# Mutations in an antibody Fv against a nuclear transport factor 2 family protein

The target is a nuclear transport factor 2 family protein from Alphaproteobacteria. Its site comprises the N-terminal helix and a neighbouring stretch that runs from a short helix into a strand.

Target sequence: MSESKDAVLRFYEAAASGDPDALAATVHEDFRAEAPPMLPWGGVTEGRDAVIARILPQLAANLNLETLKIASIYGEGEKVFVTLTAETLRGEPVMLGEDWTLRDGKPAAVRVYWFDPRPITDALAD

Starting Fv: VH: QVQLQQSGAELVRPGTSVKISCKASGYDFRSGRMGWVKQRPGHGLEWIGDIFLGINYINYNEKFKGKATLTADTSSSTAYMQLSSLTSEDSAVYFCATTLGGVMYWGQGTTLTVSS VL: DIQMTQSSSSFSVSLGDRTTITCKASEDISKRLAWFQQKPGNAPRLLISGASTLATGVPSRFSGSGSGKDYTLSITSLQTEDVATYYCQQYKSMLLTFGGGTKLEIK

Binder residues carry the prefix H: (heavy chain) or L: (light chain), and target residues carry none. Numbering is sequential along each chain. All structures and binding effects here come from computation, not measurement.

Initially, CDR-H2 lies against Leu9, Tyr12, Ile70 and Ile73, H:Arg33 pairs with Glu13, and CDR-L3 meets Asp6 and Arg10. Each mutant is compared with the reference, the best design so far.

## H:F52E

Predicted affinity following H:F52E turns out lower. H:Phe52 in CDR-H2 rests against Glu13, whereas the mutant has no reliable bound model. Glutamate probably both removes nonpolar surface and repels Glu13.

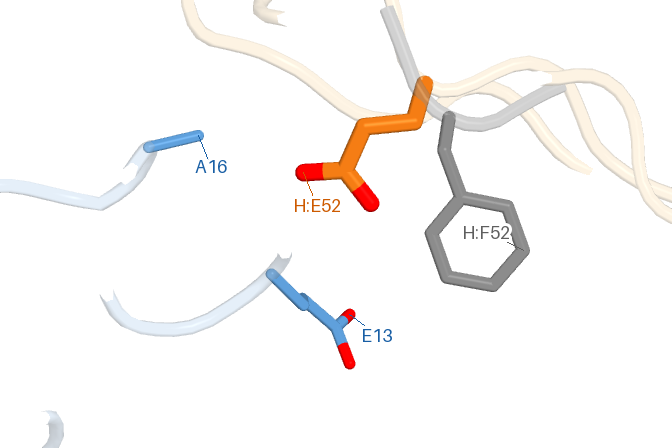
H:F52E beside Glu13 and Ala16, with the old side chain gray, the new one orange and target residues blue. These views use one predicted model apiece and draw its polar contacts as dashes; the discussion ignores those that don't recur across predictions.

## H:Y57G

The H:Y57G mutant is expected to lose affinity. H:Tyr57 in CDR-H2 covers Leu9, Ile70 and Ile73, spanning helix and strand. The mutant cannot be placed with confidence, plausibly because glycine leaves this hydrophobic patch uncovered.

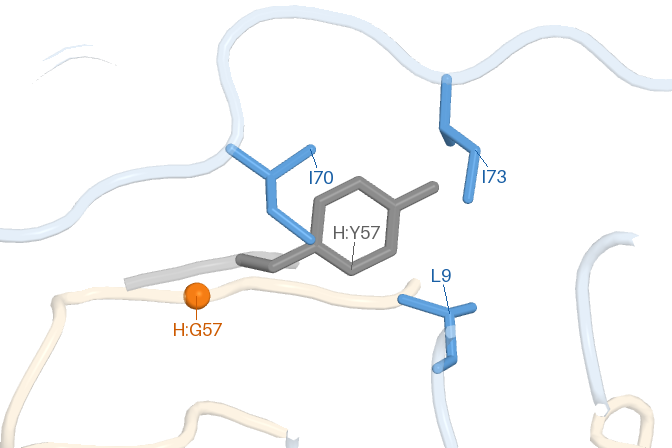
H:Y57G with Leu9, Ile70 and Ile73.

## H:V103K

The H:V103K mutant is modelled to engage the target less strongly than the reference does. H:Val103 in CDR-H3 has no persistent target contact, and the mutant's placement is uncertain, so contacts do not explain the loss.

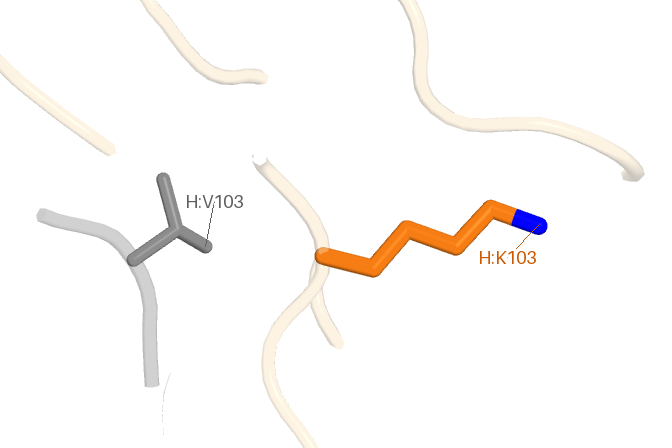
H:V103K, with no target residue near enough to draw.

## H:D28T

Given H:D28T, predicted binding rises, and this mutant becomes the reference. Neither residue at this CDR-H1 position touches the target consistently. Elsewhere, a close approach between the positive charges of H:Arg33 and Arg10 disappears, which may help, although any link to the mutation is indirect.

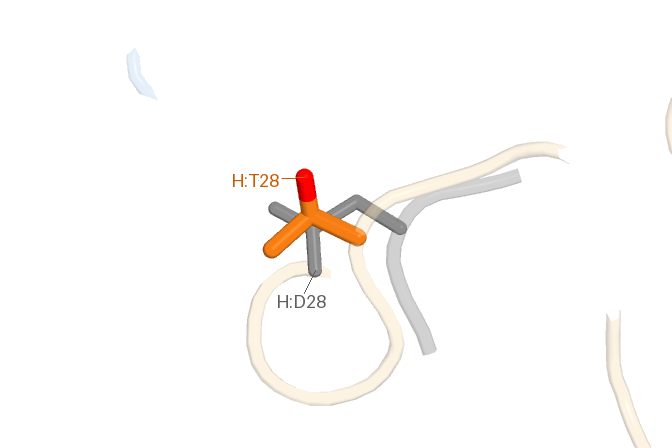
H:D28T, with no target residue within drawing range.

## H:R33S

H:R33S makes the computed hold on the target far looser. H:Arg33 in CDR-H1 forms a salt bridge with Glu13 that short, neutral serine cannot reproduce. No dependable complex emerges, suggesting that this charge pair is an anchor.

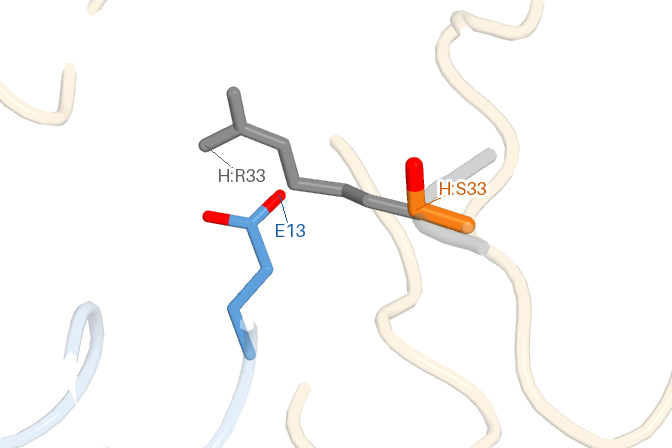
H:R33S opposite Glu13.

## H:Y57W

Modelled affinity after H:Y57W turns out much lower. Tyrosine fits against Leu9, Ile70 and Ile73, but the tryptophan mutant finds no well-defined position. Together with the glycine result, this suggests that the patch needs a ring of limited size.

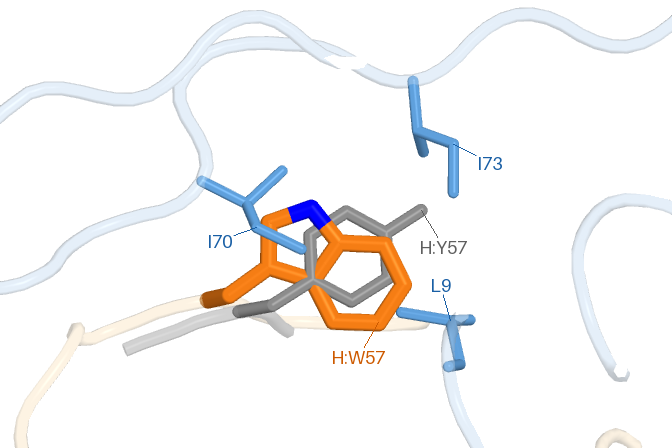
H:Y57W with Leu9, Ile70 and Ile73.

## H:F52N, L:Y91E and L:K92H

The mutant combining H:F52N, L:Y91E and L:K92H is predicted to lose a great deal of affinity. In the reference, H:Phe52 meets Glu13, while in CDR-L3, L:Tyr91 grazes Arg10 and the L:Lys92 backbone hydrogen-bonds to it. The new contacts are unresolved. Removing two aromatic rings may cost packing, but no mutation is isolated.

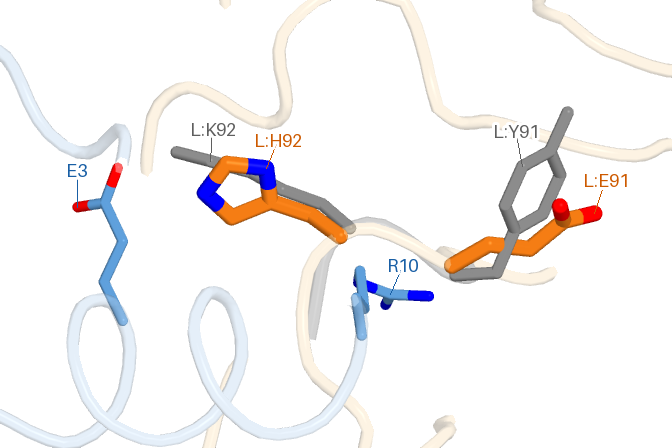
L:K92H and L:Y91E near Glu3 and Arg10.

## H:R30M, H:S31Q and L:Y91R

With H:R30M, H:S31Q and L:Y91R, the Fv is expected to engage the target far less strongly. H:Arg30 hydrogen-bonds to the backbone of Leu65 and Glu66, H:Ser31 brushes Ala16 and Ser17, and L:Tyr91 just reaches Arg10. The mutant yields no trustworthy arrangement. Methionine cannot donate arginine's hydrogen bonds, and L:Arg91 could repel Arg10, so either may contribute.

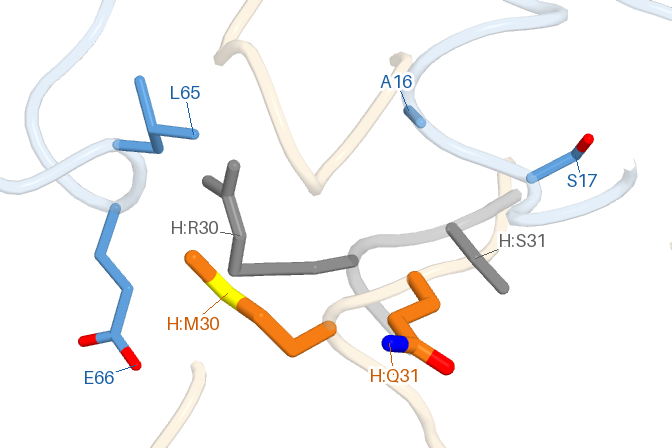
H:R30M and H:S31Q with Ala16, Ser17, Leu65 and Glu66.

## H:I55V

Given H:I55V, computed binding rises sharply, and the mutation is carried forward. Both residues nestle against Tyr12, Leu68 and Ile70 and share a main-chain hydrogen bond with Ile70. Nearby, H:Phe52 now also reaches Leu9. Valine, one carbon smaller, may let CDR-H2 seat more closely, although the contacts change little for so large a gain.

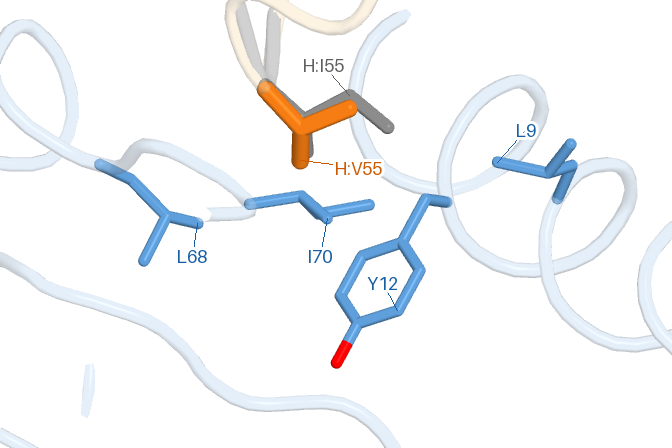
H:I55V among Leu9, Tyr12, Leu68 and Ile70.

## L:S93T

L:S93T leaves the predicted hold about the same and is not retained. Serine lightly touches Asp6 and Arg10, whereas threonine leans on Glu3, apparently an even exchange of peripheral contacts.

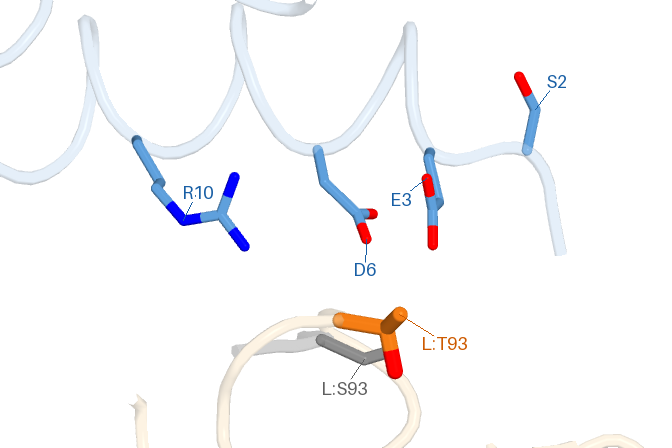
L:S93T with Ser2, Glu3, Asp6 and Arg10.

## H:G54F, H:G102D and L:M94F

Computed affinity following H:G54F, H:G102D and L:M94F turns out essentially unchanged, so the reference stands. H:Gly54 only skims Ala16, Leu65 and Leu68, while phenylalanine lies against Ala15 and Ala16. Position H:102 in CDR-H3 makes no lasting contact either way. L:Phe94 keeps the backbone hydrogen bond to Asp6 and the contacts with Leu9 and Arg10, but trades packing against Asp6 for Glu13.

Elsewhere, H:Ser31 gains a hydrogen bond to the Ala16 backbone, H:Phe52 exchanges Leu9 for Tyr12, and H:Arg33 again approaches Arg10. Gains and costs may cancel.

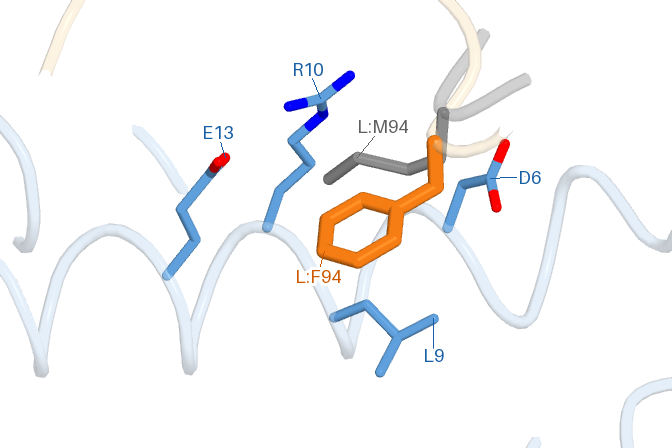
L:M94F with Asp6, Leu9, Arg10 and Glu13.

## H:F52L, H:G54F and H:N56D

The mutant carrying H:F52L, H:G54F and H:N56D is predicted to gain affinity and becomes the reference. H:Leu52 retains Leu9 and Glu13 and adds Tyr12. H:Phe54 replaces glycine's glancing contacts with packing against Tyr12, Ala16 and Leu68. H:Asp56 loses asparagine's hydrogen bond to the Leu68 backbone but stays against Lys69, whose charge may suit it.

New hydrogen bonds join H:Ser31 to the Ala16 backbone and the L:Tyr91 backbone to Arg10. Fuller burial of Tyr12 is a plausible cause, though the credit belongs to the set.

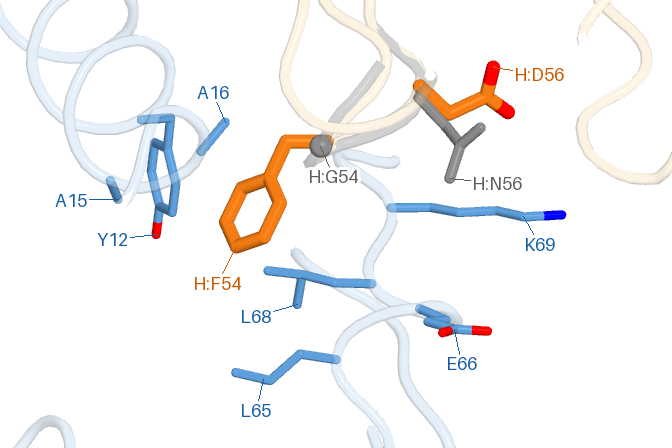
H:G54F and H:N56D with Tyr12, Ala16, Leu68, Lys69 and neighbouring residues.

## H:S31I, H:L52I and H:F54Y

With H:S31I, H:L52I and H:F54Y, the Fv is modelled to engage the target far less strongly, and its pose shifts. H:Ile31 replaces serine's hydrogen bond with packing against Ala16, Glu66 and Leu68. H:Ile52 loses Tyr12 and only grazes Leu9 and Glu13. H:Tyr54 leaves Ala16, keeps Tyr12 and Leu68, and adds packing and hydrogen bonds with Leu9, Glu13 and Ile70.

CDR-H1 gains other contacts, including a salt bridge from H:Arg33 to Asp6, but H:Arg30 moves its hydrogen bond from Leu65 to Leu68, and H:Val55 loses Tyr12 and Leu68. The new polar contacts apparently fail to offset disrupted hydrophobic packing.

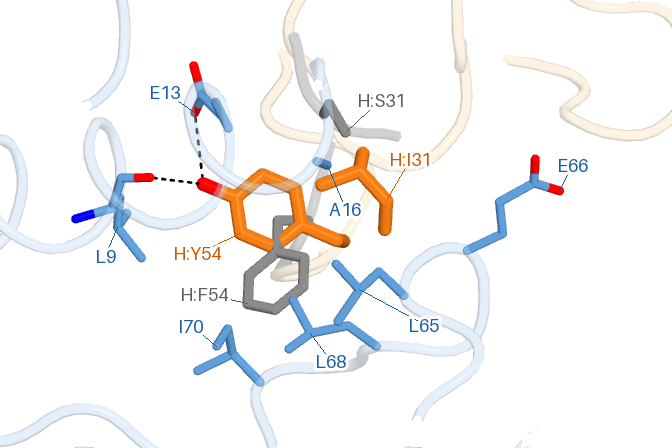
H:F54Y and H:S31I with Leu9, Glu13, Ala16, Leu65, Glu66, Leu68 and Ile70.

## H:L52F, H:F54L and L:S30D

Given H:L52F, H:F54L and L:S30D, predicted binding drops steeply. H:Leu52 and H:Phe54 both contact Tyr12, while L:Ser30 in CDR-L1 has no stable target contact. The mutant's binding mode is undetermined. Earlier designs accommodate H:Phe52, so the cause more likely involves the other mutations or the combination.

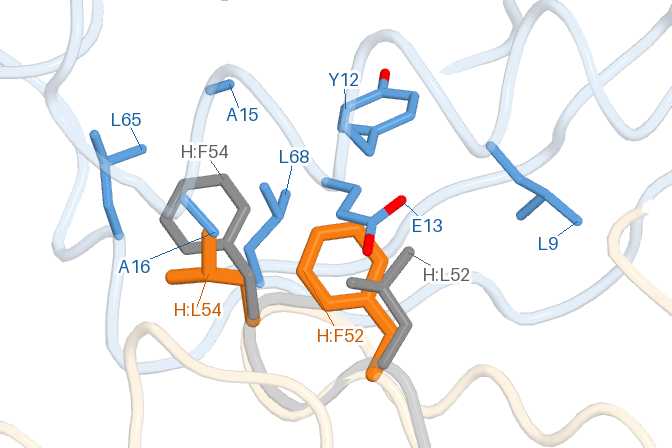
H:F54L and H:L52F with Leu9, Tyr12, Glu13, Ala16, Leu68 and neighbouring residues.

## The design with H:D28T, H:F52L, H:G54F, H:I55V and H:N56D

The best design carries these five heavy-chain mutations and the original light chain. Its interface is modelled with confidence, and its predicted binding is far stronger than at the start.

Final Fv: VH: QVQLQQSGAELVRPGTSVKISCKASGYTFRSGRMGWVKQRPGHGLEWIGDILLFVDYINYNEKFKGKATLTADTSSSTAYMQLSSLTSEDSAVYFCATTLGGVMYWGQGTTLTVSS VL: DIQMTQSSSSFSVSLGDRTTITCKASEDISKRLAWFQQKPGNAPRLLISGASTLATGVPSRFSGSGSGKDYTLSITSLQTEDVATYYCQQYKSMLLTFGGGTKLEIK

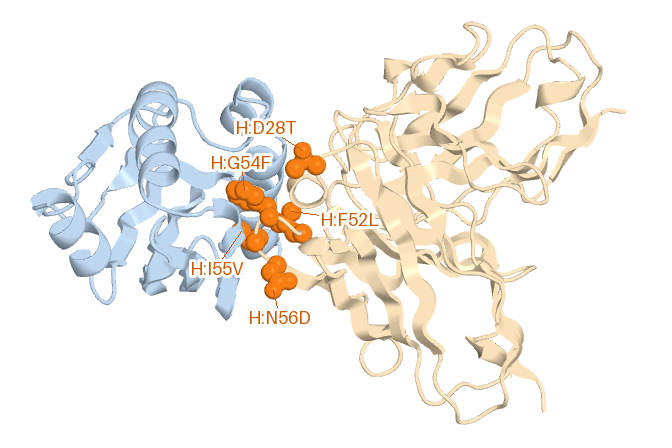
The whole final complex, with the target pale blue, the binder pale orange and side chains that differ from the start as orange spheres.

The predictions favor a closely fitted, hydrophobic CDR-H2 over Leu9, Tyr12, Leu68 and Ile70. This means compact valine at H:55, bonded through its backbone to Ile70, tyrosine at H:57 and, as a set, leucine at H:52, phenylalanine at H:54 and aspartate at H:56. Around this core, they favor arginine at H:33 for Glu13 and threonine over aspartate at H:28. The preferred design also keeps hydrogen bonds from H:Arg30 and H:Ser31 to the target backbone, and from the CDR-L3 backbone to Asp6 and Arg10.

They disfavor glutamate at H:52, glycine or tryptophan at H:57, serine at H:33 and lysine at H:103. Even conservative replacements of H:Leu52 and H:Phe54 warrant caution, although that evidence comes only from combined mutations.